# Shaping a minibinder against a head decoration protein

A leucine on a helix lay at the heart of the modelled binding site on this head decoration protein from an unclassified Stenotrophomonas. Acidic side chains flanked it along the helix, and the target's extended C-terminal tail ran nearby.

Target sequence: ELVVLPAGQGVLPAGALLKADNTAAEDGAEAVKVLYGAVDTGDPGTSLPSKGTAVVRDAEVFGEMLSYGDATDDQKLLSALSLAESGIIVRWTKKPVASNAA

Starting minibinder, 85 residues: SLRDRHDEIEMRIRPGGDAGLHIQILRKLARLARDDPEVVRDINRIIREIRRGNLRAAVRIADRLARRERRRGRRRRIIIRIKIQ

Predicted complex (target, then binder):
Amino acid sequence: ELVVLPAGQGVLPAGALLKADNTAAEDGAEAVKVLYGAVDTGDPGTSLPSKGTAVVRDAEVFGEMLSYGDATDDQKLLSALSLAESGIIVRWTKKPVASNAA
Amino acid sequence: SLRDRHDEIEMRIRPGGDAGLHIQILRKLARLARDDPEVVRDINRIIREIRRGNLRAAVRIADRLARRERRRGRRRRIIIRIKIQ
């Protein structure tokens, strides 16, 4: 599905997780889409939005191919379940384990 | 194998630790299982016991659910393993 990406988010890599408003879902809990290919949205101060393609439903993806940034294993798992609610099934070679941060 | 979508979620819970993310994960699992009221009820009981600090009770409920889900042989299985650290 075509998505309009707000400006000023920098380069969003392929596999980036997106919220419903097409901004990056950094903590995973609000992830509902997966960016198909990398998009340069520009540095902060850029005014023109960018267009990209995102997986939004009825799909299966490998978790090892997603771009999580600095997410913890708990956050990776939470994002996979959030994506599952949108109909995007994440499969893993090695599934993350939920652990207390402390 | 990689074919299972709802196969197993492992949680390691430290007594007295912050279980906030664990509870969020369990709530999403309950939403995914909303067509099965027995599973939803068990997940909600697990959440309640974690909030009360009754981690051994949460383990027992999760193990009972896992045994029941395995006997049913369904593709949409919810298996929760809780380990107390």

That leucine, target L81, met I25, K28 and L29 on the binder's first helix, while the binder's first strand formed backbone hydrogen bonds with the target tail between K95 and N100. All structures and binding outcomes described here came from computation, and none from experiment. Each variant was built on the running best and compared with it, and substitutions always refer to the binder.

## The edges of the helical patch

The first variant was R5Y+Q24R. Binder R5, in the loop before the first strand, had no consistent partner, and Q24 on the first helix rested against target L78. The pair was predicted to improve binding and became the running best. Y5 lay against target A84 and I89, R24 kept the L78 contact while forming a salt bridge with target D27, and binder R14 gained a backbone hydrogen bond to target N100. Either the new hydrophobic contact or the charge pair could have supplied the gain.

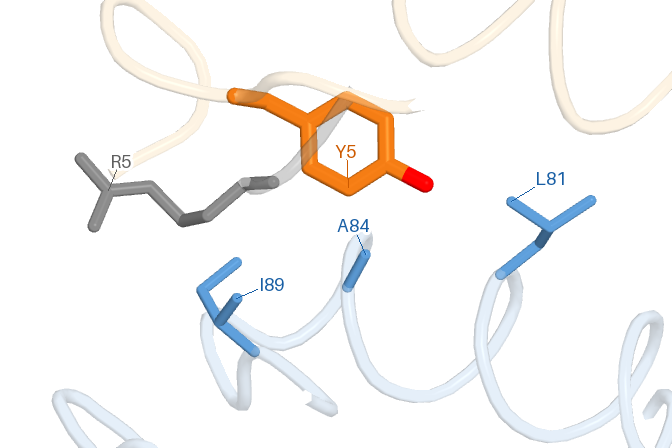
R5Y near target L81, A84 and I89, with the old binder overlaid on the new pose, the old side chain in gray, the new one in orange and target residues in blue. These views use one predicted model apiece and draw its polar contacts as dashes; the discussion ignores those that don't recur across predictions.

Next came D7Y+E10F+R14Y+R31Y. Binder D7 on the strand and R31 on the helix had formed salt bridges with target K95 and E85, respectively. E10 had contacted target V97 and A98, and loop residue R14 target N100 and A101. This variant was expected to be a weaker binder and was set aside. The rings all found contacts, including Y7 with target L81 and A84, but the salt bridges vanished, along with hydrogen bonds from binder R12 and H22 to the tail. Aromatic packing apparently did not repay the polar losses.

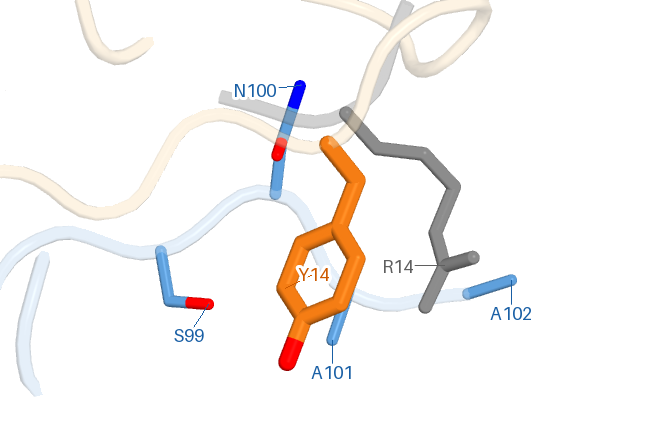
R14Y beside target S99, N100, A101 and A102.

L32A shortened a helix side chain that had touched target L81, A84 and E85. It was predicted to impair binding, so L32 stayed. The complex could not be modelled reliably, leaving the new contacts unknown, but a methyl group probably covered too little of this patch.

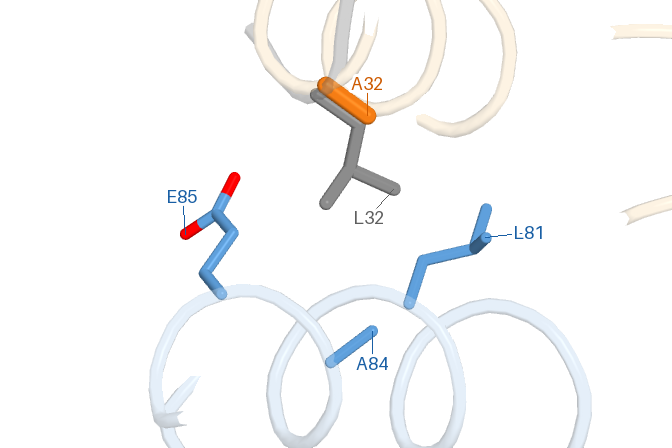
L32A with target L81, A84 and E85.

## Along the target's tail

E10F was then tried alone. The strand glutamate had lain against target V97 and paired its backbone with target A98. The substitution was predicted to diminish binding. F10 preserved both interactions, so the contacts did not explain the decline.

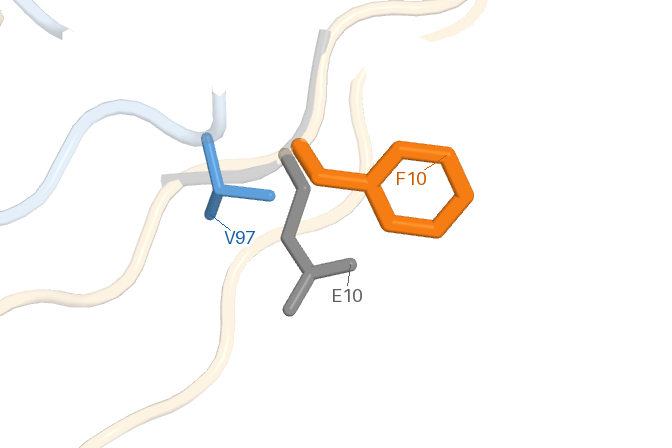
E10F next to target V97.

In E10A+I25V, the same glutamate changed together with a helix isoleucine that had reached target D74, L77, L78 and L81. The result was expected to be a weaker binder. A10 only grazed target A98, V25 retained just L78 and L81, and binder R12 lost contact with target S99. Smaller side chains seemed to loosen both strand and helix, though their shares could not be separated.

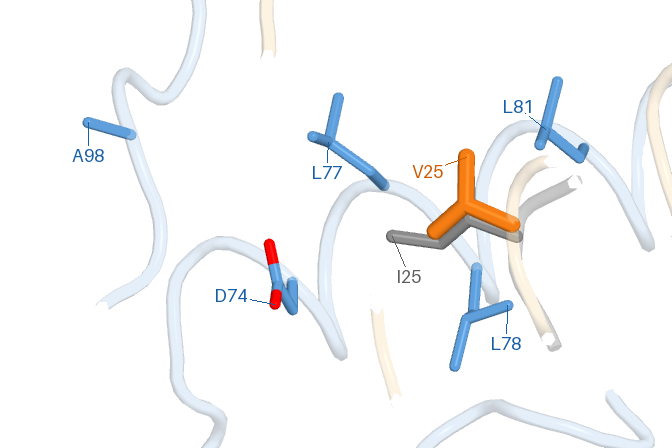
I25V among target D74, L77, L78, L81 and A98.

H22Y replaced a helix histidine that had sat against target A98, S99 and N100 and hydrogen-bonded to the A98 backbone. Predicted binding was essentially unchanged, and the running best kept H22. The tyrosine covered the same residues without that hydrogen bond. Binder M11 gained contact with target A98 while R12 and R14 lost backbone bonds to target N100, so gains and losses may have cancelled.

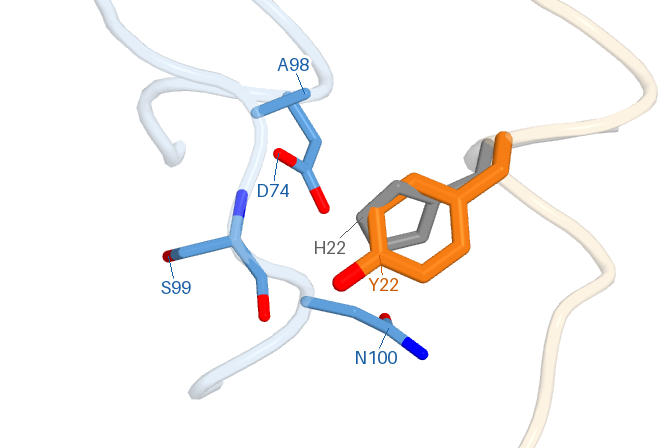
H22Y with target D74, A98, S99 and N100.

## The face of the target helix

K28D reversed the charge of a helix residue that had stretched across target L78, L81 and S82 and formed a salt bridge with target E85. This was predicted to impair binding. The aspartate reached only L81, although binder L2 picked up a contact with E85. A short, acidic side chain probably forfeited both the lysine's hydrocarbon packing and its attraction to the glutamate.

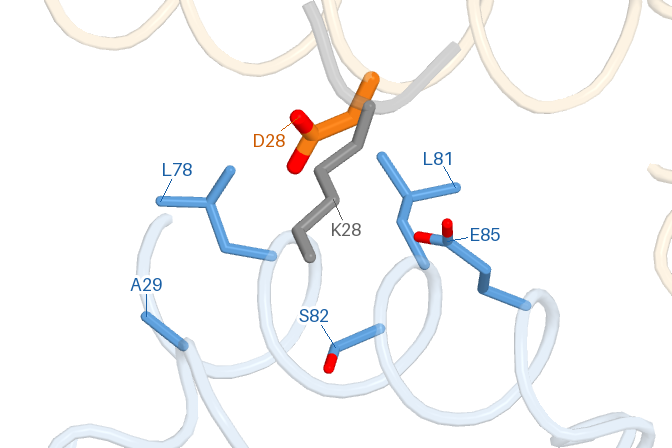
K28D facing target A29, L78, L81, S82 and E85.

Y5F+L29A removed the hydroxyl from the ring beside target A84 and I89 and trimmed a helix leucine that had touched target L81. Together they were predicted to diminish binding. F5 kept the tyrosine's partners, whereas the new alanine scarcely reached L81, which binder I9 now contacted. Thinner packing at position 29 was a plausible cause, but a role for the hydroxyl could not be excluded.

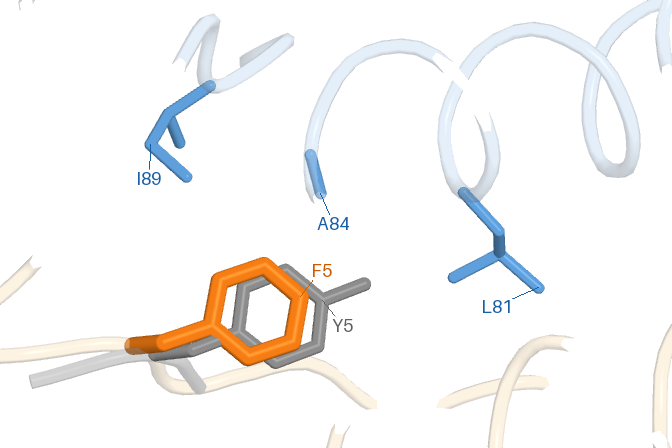
Y5F beside target L81, A84 and I89.

I25F put a ring where isoleucine had met target D74, L77, L78 and L81. The variant was expected to be a weaker binder. F25 touched the same residues, but binder E10 and R12 lost their backbone pairing with target A98, and E10 also left target V97. The bulky ring may have pushed the tail and strand apart.

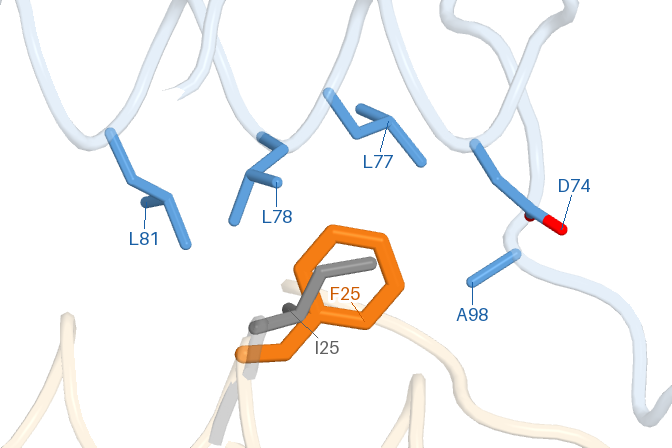
I25F among target D74, L77, L78, L81 and A98.

I25K gave the same position, between target D74 and the leucines, a flexible, positively charged side chain. It was predicted to boost binding and joined the running best. K25 formed a salt bridge with D74 while still lying against target L77, L78 and L81. Binder H22 lost its hydrogen bond to target A98, and L32 its contact with L81. Lysine likely suited this spot because its hydrocarbon stem served the leucines while its amino group served the aspartate.

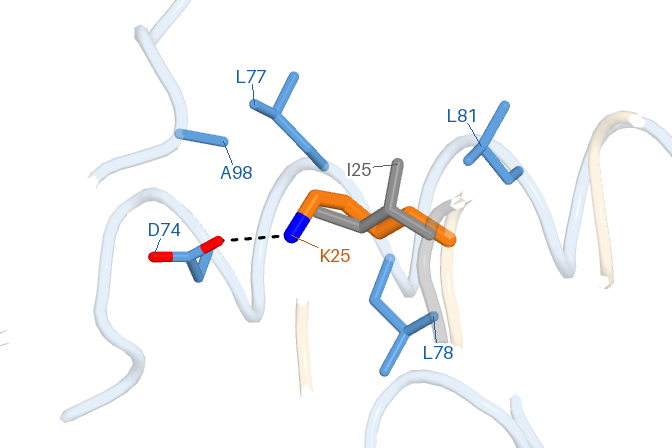
I25K with target D74, L77, L78, L81 and A98.

## The binder's strand and adjoining loop

A19F enlarged a loop residue that had only brushed target N100. This variant was expected to be a stronger binder, and F19 was carried forward. The ring also made only marginal contact with N100, and binder K28 lost a contact with target A29, so the interface offered no clear reason for the gain.

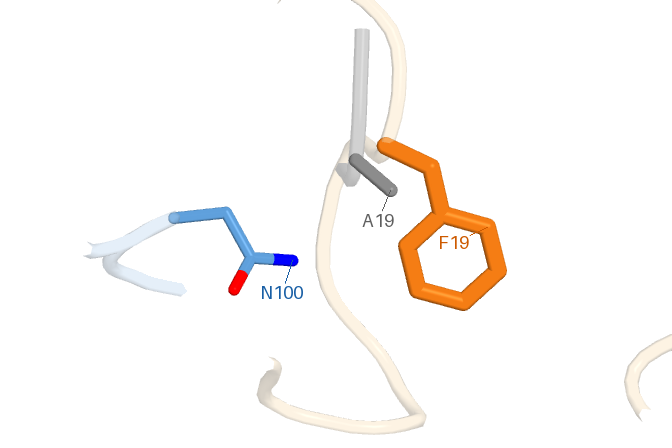
A19F near target N100.

E8D+R12N+I13L+R14K altered the strand and the start of the loop. Binder E8 had made a backbone hydrogen bond to target K95, and R12 had paired with target A98 while touching V97 and S99. I13 had grazed target N100, and R14 had contacted target N100, A101 and A102. The set was predicted to improve binding and became the running best. The backbone bonds at these positions survived, although N12 no longer reached V97, nor K14 A101. Binder F19 settled against N100, while D18 lost its backbone bond there. Backbone pairing probably let this stretch tolerate new side chains, but no single substitution could be credited.

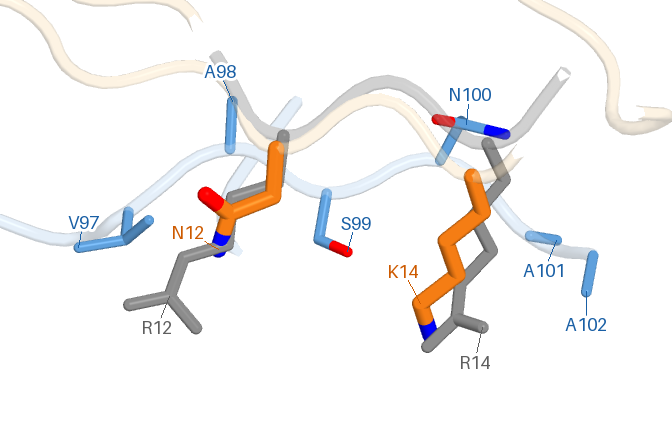
R12N and R14K along target V97 through A102.

## Charge pairs between the helices

E10I+K28M exchanged charged residues for hydrophobic ones. Binder E10 had engaged target V97 and A98, while K28 had spanned target A29, L78, L81 and S82 and paired with E85. The combination was predicted to impair binding. I10 kept V97 but lost the backbone pairing, and M28 gave up L78 and E85. Binder Y5 lost its contacts and D7 its salt bridge, although N12 gained a hydrogen bond to target S99 and L32 regained L81. Losing polar anchors may have shifted the binder as a whole.

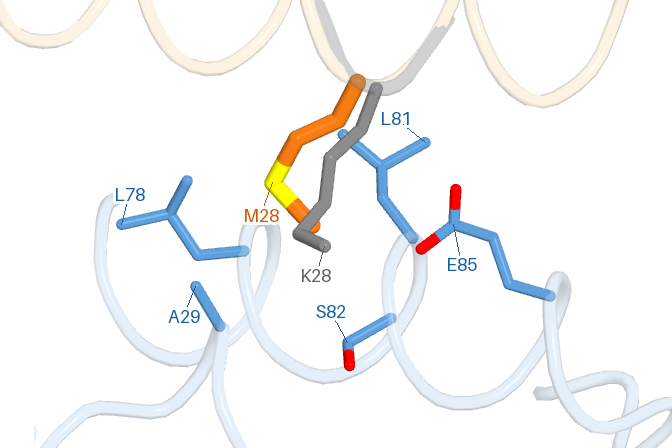
K28M facing target A29, L78, L81, S82 and E85.

K25I restored the original isoleucine in place of the lysine that linked target D74 with the leucine patch. The revertant was expected to be a much weaker binder. I25 touched the same residues without the salt bridge. Binder I9 lost target L77 and K14 lost target N100, while D18 and L32 recovered earlier contacts. The result supported the inference that the charge pair mattered, perhaps more so in this later background.

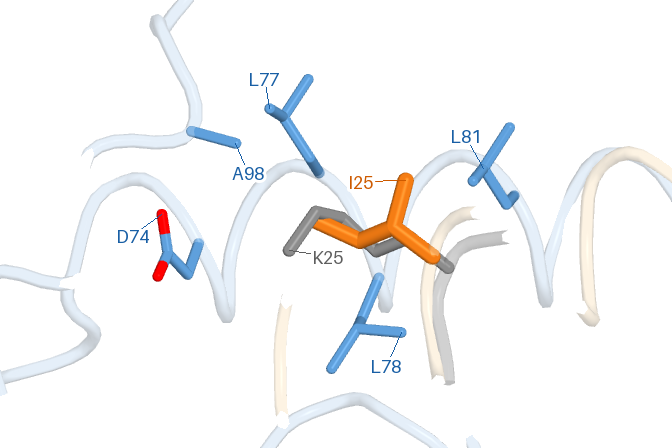
K25I among target D74, L77, L78, L81 and A98.

## The binder's loops

L2I+K14R made conservative changes in separate loops. Binder L2 had hardly reached target A84, and K14 had touched target N100 and A102, with a backbone hydrogen bond to N100. Binding was predicted to stay about level, so the running best stood. I2 remained peripheral, and R14 kept the backbone bond and the A102 contact, consistent with similar side chains doing similar work.

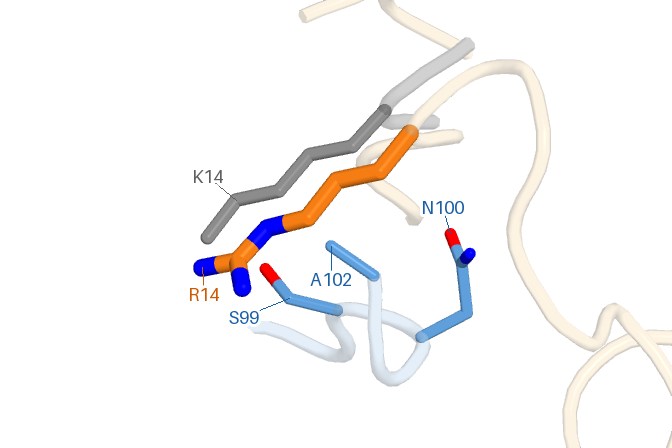
K14R beside target S99, N100 and A102.

F19W enlarged the ring that rested on target N100. It was predicted to diminish binding sharply. W19 found no lasting partner, binder H22 lost its packing against N100 and its hydrogen bond to that residue's backbone, and K14 lost target A102. Although phenylalanine had been favored over alanine, the larger indole may have disturbed the fit of the tail.

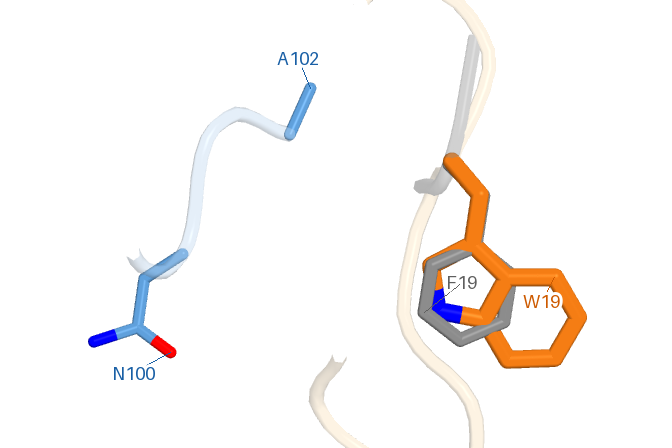
F19W near target N100 and A102.

D18Y changed the neighboring aspartate, which had only skimmed target N100 and A101. This variant was expected to be a far weaker binder. Y18 made a backbone hydrogen bond to N100, but binder H22 lost its hydrogen bonds to that residue. As with tryptophan at position 19, added bulk possibly upset the polar contacts nearby.

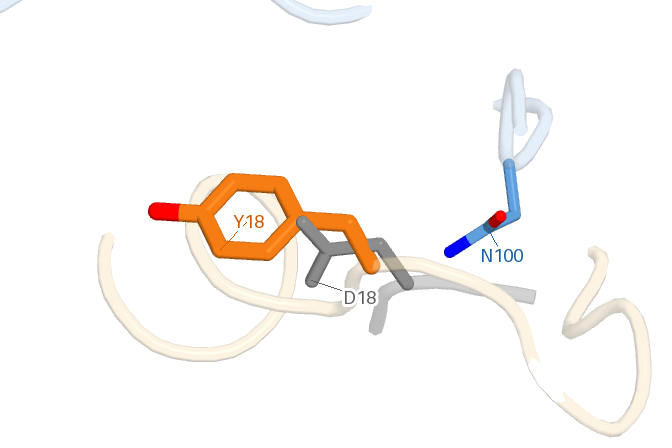
D18Y next to target N100.

## The leucine patch and its acidic rim

K25L placed leucine where lysine had paired with target D74 and lain across L77, L78 and L81. The substitution was predicted to impair binding, and K25 was retained. L25 kept the leucine contacts but lost D74. Binder L32 regained target L81, while I9, K14 and H22 lost interactions with target L77, A102 and the N100 backbone, respectively. Hydrophobic contact alone again seemed unable to replace the salt bridge.

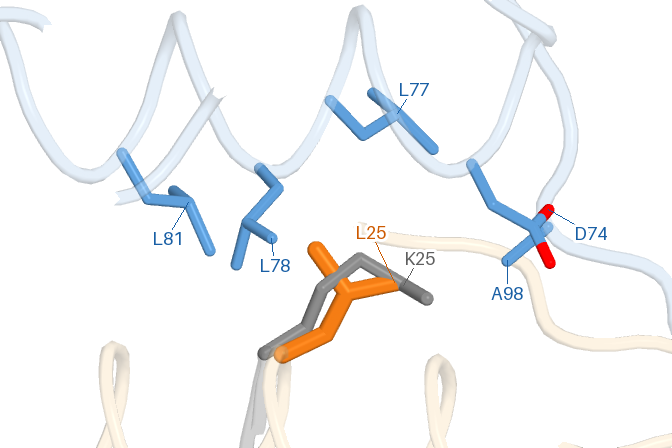
K25L with target D74, L77, L78, L81 and A98.

## The whole interface

The best design overall carried R5Y+E8D+R12N+I13L+R14K+A19F+Q24R+I25K. It was expected to be a far stronger binder than the starting design, and its interface was modelled with confidence.

Final sequence: SLRDYHDDIEMNLKPGGDFGLHIRKLRKLARLARDDPEVVRDINRIIREIRRGNLRAAVRIADRLARRERRRGRRRRIIIRIKIQ

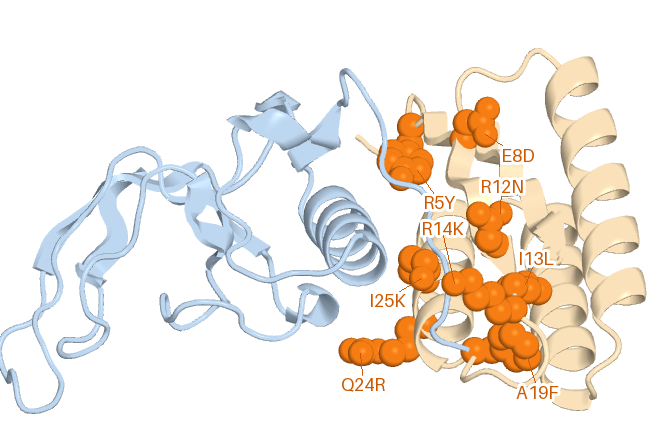
The final complex, with the target in pale blue, the binder in pale orange and side chains that differ from the start as orange spheres.

The predictions favored a binder helix that covered the target's leucines and answered the surrounding acids with long, basic side chains. Binder R24 paired with target D27, K25 with D74, and K28 and R31 with E85. Single substitutions supported the lysines at 25 and 28 and the leucine at 32 most directly. Binder L29 added cover for target L81, and Y5 extended the interface over target A84 and I89.

Along the target's tail, the predictions favored a strand that kept its backbone pairing with target A98, with glutamate at binder position 10 and D7 facing target K95. Around target N100, they favored phenylalanine at binder position 19, and accepted lysine or arginine at 14 and histidine or tyrosine at 22. They disfavored an acid at 28, alanine at 32, purely hydrophobic side chains at 25, phenylalanine at 10, tyrosine at 18 and tryptophan at 19.